# Designing an antibody against a cupin domain protein

One target lysine reaches out from a strand to meet a pair of acidic antibody side chains. It belongs to a cupin domain-containing protein from the Bacteroidota/Chlorobiota group, and the binder is an antibody Fv. All structures here are modelled, and every verdict on binding comes from a prediction, with nothing measured.

Target sequence: MNTTISETKTPNLKVSKKGNTFKILEVTAETDALMPPHLSTNEAVVIVQEGDAVLEINGTTNHLTQNDVFVVPAATAHTLSIKSKFKAVVIMELDSQIEFVN

Starting binder: VH: EVQLQQSGAELVKPGASVKLSCTSSGFDLTDTLSQWVKQRPEEGLEWIGRIDPETGLTKYDPKFQGKATITVDTSSNTAYLQLNSLTSEDTALYYCTRRLLLSFRKKEYWGQGTLVTVSA VL: DIQMTQSPASLSASVGETVTITCRASGNIGRKLSWFQQKQGKSPQLLVYSASFLADGVPSRFSGSGSGTQYSLKINSLQPEDFGTYYCQHYSSSTKTFGGGTKLEIK

Binder residues are marked HC (heavy chain) or LC (light chain), and unmarked residues are the target's. Numbering runs sequentially along each chain. Each variant is built on and compared with the baseline, the best design so far.

## The light-chain loops and CDR-H3

What does LC Lys32 to Arg do in CDR-L1?

Result: It is predicted to stabilize the complex and enters the baseline. Both residues form a salt bridge with Glu93, though arginine's broader charged group may fit better. Elsewhere, HC Lys106 gains a hydrogen bond to the Ile98 backbone, while HC Lys107 loses its bridge to Glu99.

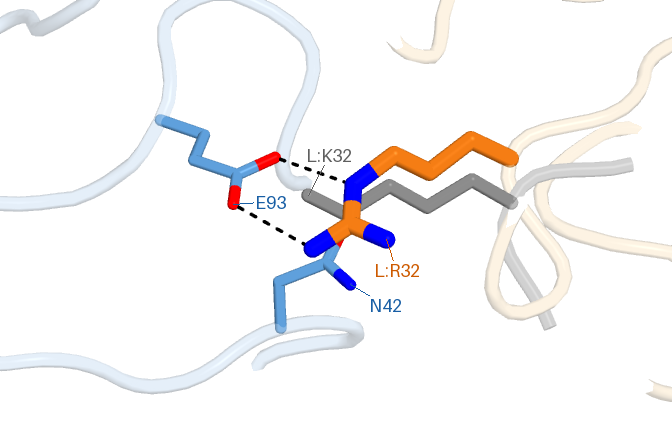
LC Lys32 to Arg near Asn42 and Glu93, with the old side chain gray, the new one orange and target residues blue. Here and below, any dashes link polar atoms that lie close in one sampled model; the text counts only contacts that most of the models share.

How does HC Leu101 to Glu fare alongside LC Ser94 to Ala?

Result: The pair is strongly disfavored by the calculation, which cannot place the binder reliably. HC Leu101 packs against Lys18 and makes a backbone hydrogen bond to Lys23, whereas LC Ser94 only grazes Asn20. Burying a charge in place of the leucine is a plausible cause, but the edits are not separated.

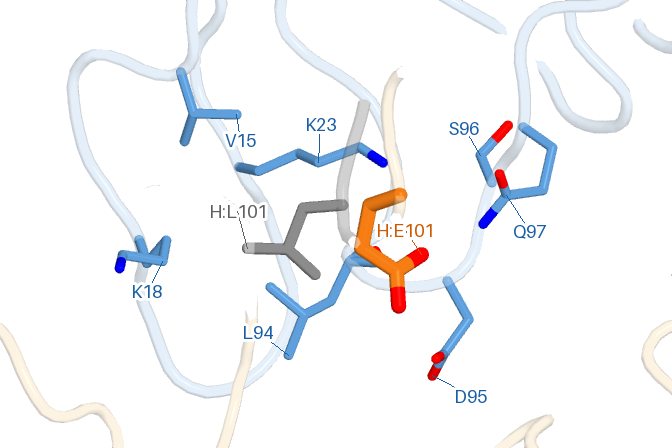
HC Leu101 to Glu near Lys18, Lys23 and Leu94, with the variant laid onto the earlier pose.

What about LC Lys96 to Arg in CDR-L3?

Result: It is predicted to be tolerated, with no clear change, and the baseline stays. Either positive side chain bridges to Asp95, so the essential chemistry is the same.

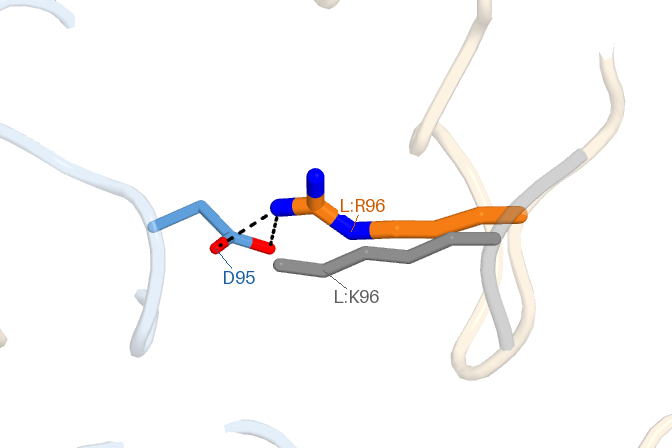
LC Lys96 to Arg beside Asp95.

And if LC Lys96 to Arg comes with HC Lys106 to Ala?

Result: This is a predicted gain, and both edits are carried forward. HC Ala106 rests against Gln97, giving up the lysine's bonds to Glu99 and the Ile98 backbone. Since LC Arg96 alone is neutral, the alanine probably makes the difference, perhaps because a small side chain fits here more easily.

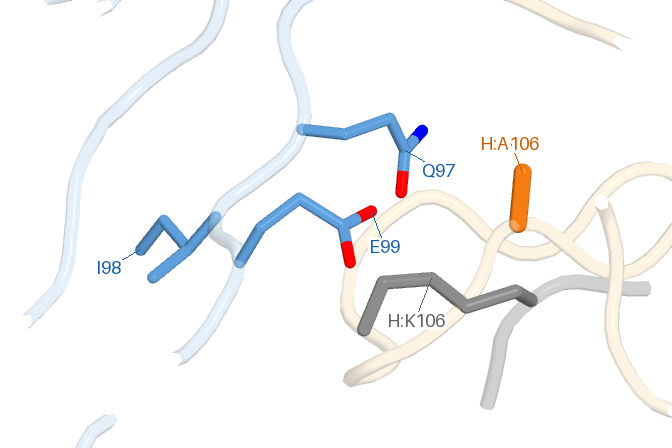
HC Lys106 to Ala near Gln97, Ile98 and Glu99.

What follows from HC Arg105 to Tyr with LC Arg32 to Ser?

Result: They are predicted to destabilize the complex greatly. HC Tyr105 packs on Phe100, where the arginine only brushed Glu99, but LC Ser32 loses the Glu93 salt bridge and the binder shifts. The missing bridge is a reasonable suspect, though either edit could contribute.

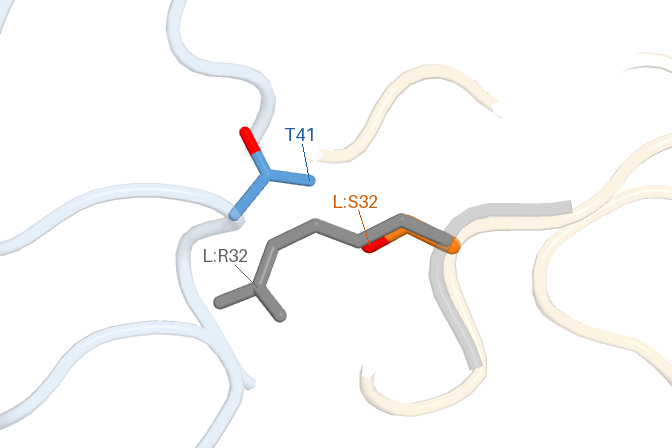
LC Arg32 to Ser near Thr41, with the old binder laid onto the new pose.

## CDR-H2 and the stretch from Lys18 to Asn20

How does the complex respond to HC Asp52 to Tyr plus HC Phe104 to Leu?

Result: The predicted loss is large. HC Tyr52 lies against Lys18 and Leu94 but cannot replace the aspartate's salt bridge to Lys18. HC Leu104 still meets Phe100, now without an aromatic ring. Both changes may cost something.

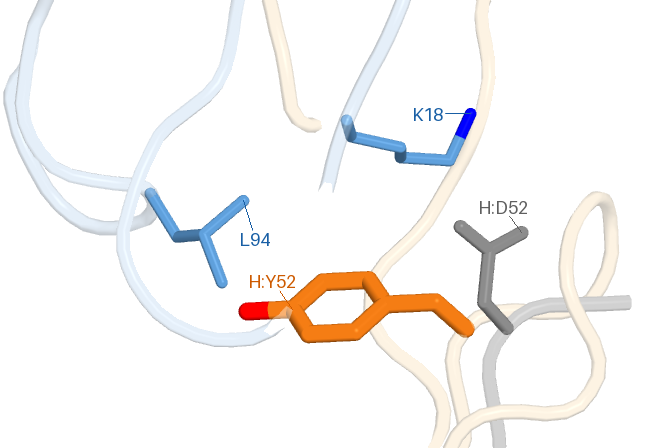
HC Asp52 to Tyr near Lys18 and Leu94.

What if HC Asp52 to Tyr is paired with HC Leu57 to Glu?

Result: This too is predicted to be very damaging. Both new residues hydrogen-bond to Asn20, the tyrosine through the target's backbone. Those bonds apparently do not repay the loss of the Lys18 bridge and the leucine's packing on Gly19.

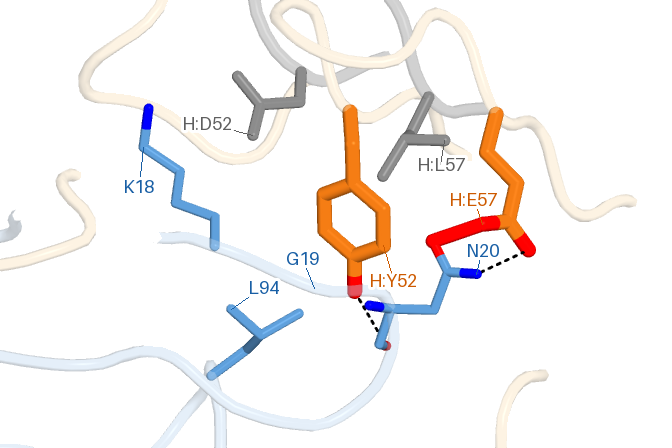
HC Asp52 to Tyr and HC Leu57 to Glu near Lys18, Gly19, Asn20 and Leu94.

What does HC Leu57 to Ser do alone?

Result: The calculation disfavors it. Serine trades packing on Gly19 for a hydrogen bond to Asn20. Together with the glutamate variant, this suggests that nonpolar cover suits this target loop better than a polar partner, which must compete with water.

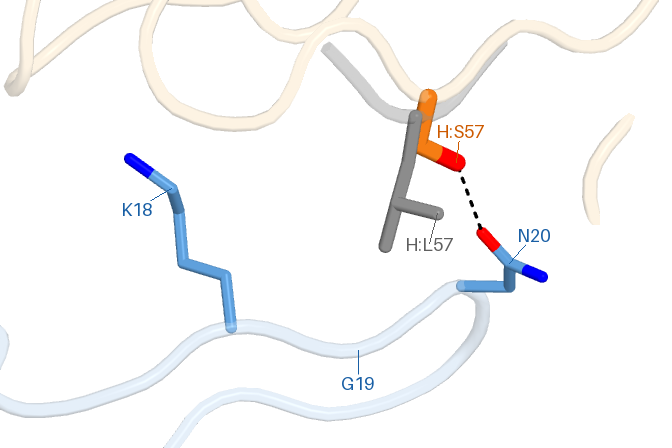
HC Leu57 to Ser near Lys18, Gly19 and Asn20.

## Around Asp95 and Val15

Where do HC Thr30 to Lys and HC Arg99 to Tyr lead?

Result: They are predicted to be tolerated, without an advantage, and are not kept. HC position 30 hardly touches Lys18 either way. HC Tyr99 gives up a salt bridge to Asp95 but packs against it and hydrogen-bonds to its backbone and to Gln97, which may compensate.

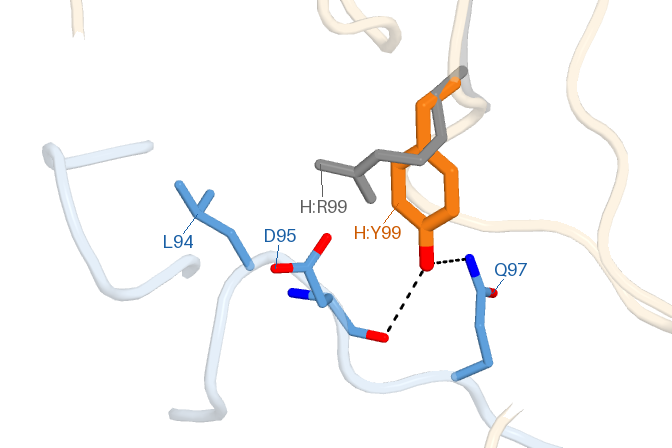
HC Arg99 to Tyr near Leu94, Asp95 and Gln97.

How about HC Arg99 to Lys with LC Ser50 to Leu?

Result: A large predicted loss follows. HC Lys99 packs on Gln97 and leaves Asp95, without the tyrosine's substitute bonds. LC Leu50 extends the serine's Thr41 contact to Ala75, while LC Phe53 loses Thr41 and LC Tyr49 loses Gln97. Crowding by the leucine may add to the cost.

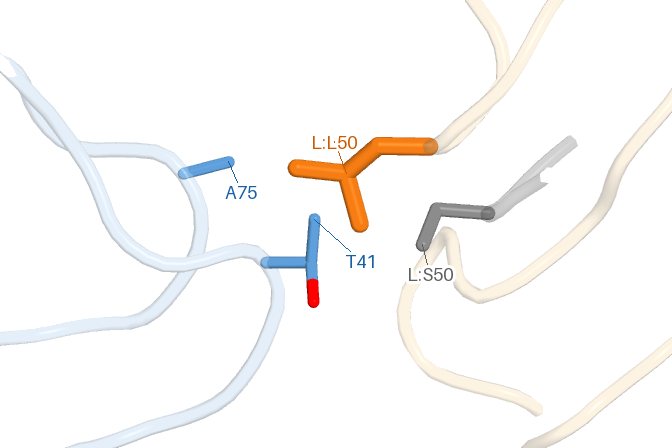
LC Ser50 to Leu near Thr41 and Ala75.

What comes of HC Asp52 to Pro with HC Leu102 to Ile?

Result: The calculation strongly disfavors them. HC Ile102 keeps the contacts with Leu13, Lys14 and Val15 and adds Leu25. HC Pro52 still touches Lys18 but has no charge to pair with it. That lost bridge recurs in every HC Asp52 variant, making it the likelier cause, though proline could also strain the loop.

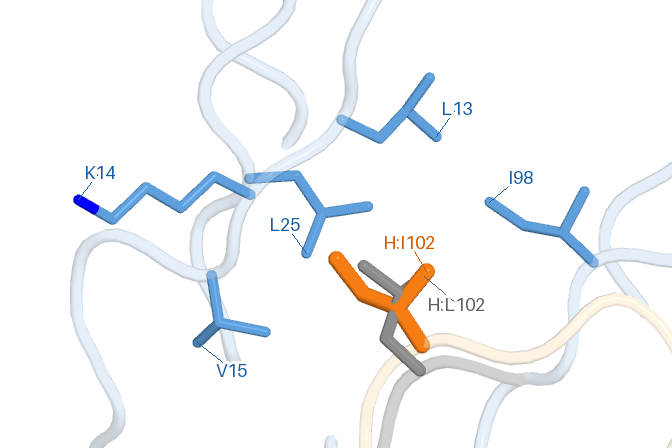
HC Leu102 to Ile near Leu13, Lys14, Val15, Leu25 and Ile98.

What is the effect of HC Asp31 to Glu with LC Arg96 to Gln?

Result: The combination is predicted to destabilize the complex severely. HC Glu31 no longer holds against Val15, and neutral LC Gln96 scarcely reaches Asp95. Lysine and arginine both bridge from LC position 96, so the missing charge probably matters, although the lost packing may too.

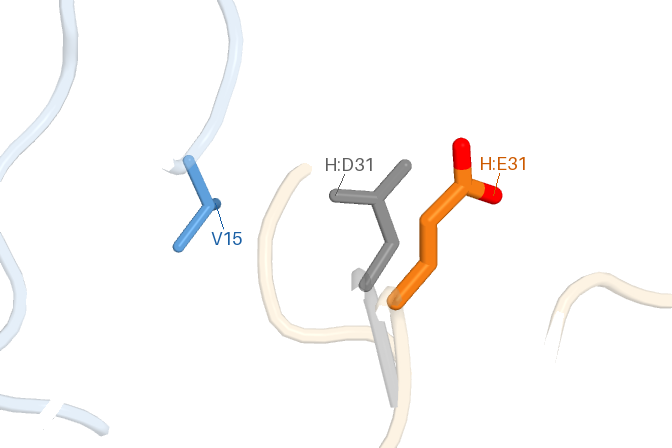
HC Asp31 to Glu beside Val15.

## CDR-H3 and its light-chain neighbors

What happens with HC Arg105 to Pro and LC Ser93 to Pro?

Result: The pair is predicted to be advantageous and joins the baseline. LC Pro93 packs on Thr21, where serine had no lasting contact, and HC Pro105 drops a marginal contact with Glu99. HC Leu29 also gains a backbone hydrogen bond to Lys18. Prolines may stiffen the loops in a useful shape, but neither can be credited alone.

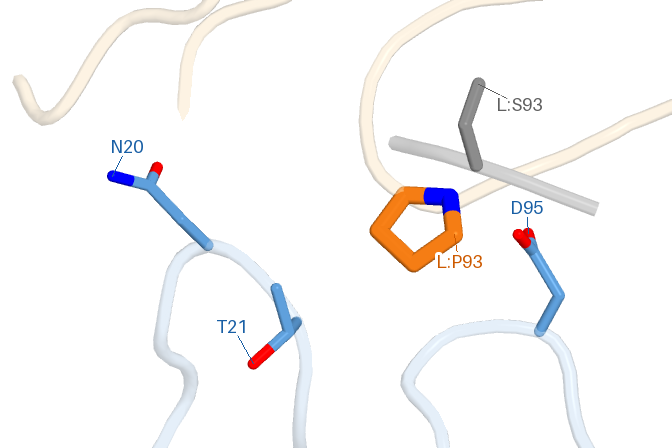
LC Ser93 to Pro near Asn20, Thr21 and Asp95.

How do HC Phe104 to Met and LC Arg32 to Leu compare with that baseline?

Result: They bring a large predicted loss, and the binder docks differently. HC Met104 touches Met35, Ile98 and Glu99 as well as Phe100, while LC Leu32 leaves Glu93 for Thr41 and Ala75. As with serine at LC position 32, losing the bridge coincides with a changed pose, suggesting that it helps orient the binder.

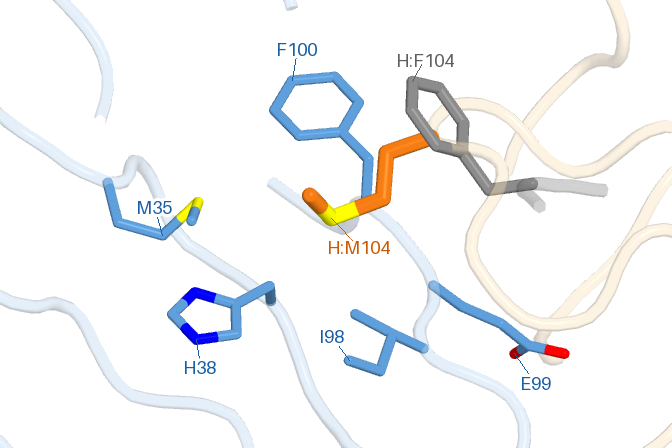
HC Phe104 to Met near Met35, Ile98, Glu99 and Phe100.

Does HC Leu100 to Val make a difference?

Result: It is predicted to be neutral and is not adopted. Both side chains make only glancing contact with Gln97, so shortening this one probably matters little.

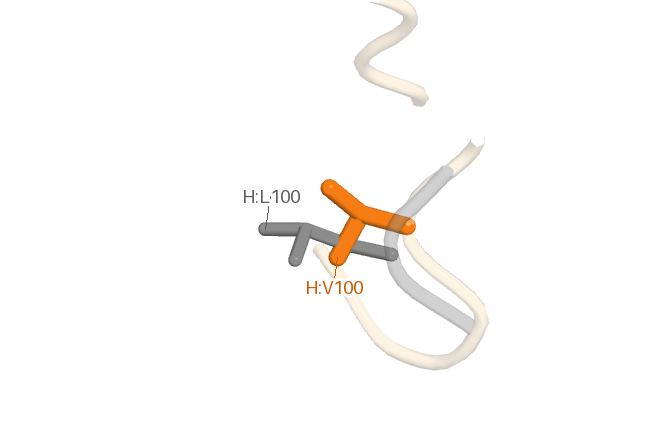
HC Leu100 to Val, with no target residue close enough to draw.

## The whole interface

The best design carries HC Pro105, HC Ala106, LC Arg32, LC Pro93 and LC Arg96. It is predicted to bind far better than the start, with a confidently modelled interface.

Final binder: VH: EVQLQQSGAELVKPGASVKLSCTSSGFDLTDTLSQWVKQRPEEGLEWIGRIDPETGLTKYDPKFQGKATITVDTSSNTAYLQLNSLTSEDTALYYCTRRLLLSFPAKEYWGQGTLVTVSA VL: DIQMTQSPASLSASVGETVTITCRASGNIGRRLSWFQQKQGKSPQLLVYSASFLADGVPSRFSGSGSGTQYSLKINSLQPEDFGTYYCQHYSPSTRTFGGGTKLEIK

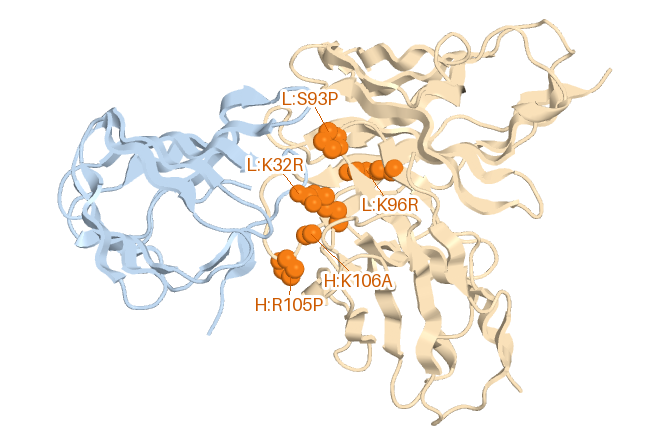
The final complex, target pale blue and binder pale orange, with side chains that differ from the start as orange spheres.

## What the target wants

The predictions favor matched charges at three places: HC Asp52, supported by HC Glu54, at Lys18; LC Arg32 at Glu93; and arginine or lysine at LC position 96 facing Asp95. HC Arg99 also bridges to Asp95, although a hydrogen-bonding tyrosine appears acceptable there.

Around these, the favored design uses nonpolar packing: HC Leu57 on the Gly19–Asn20 loop, HC Leu101 on Lys18 and Leu94, HC Leu102 along Leu13 to Val15, and HC Phe104 on Phe100. LC Tyr49 and LC Phe53 both cover Glu99. The calculation also prefers a small HC Ala106 beside Gln97 and the two prolines taken together.

The predictions argue against removing any of the three matched charges or making HC position 57 polar. A charge at HC position 101 and extra bulk at LC position 50 also look risky. Apart from HC position 57, these warnings rest on paired edits, so the blame remains an inference.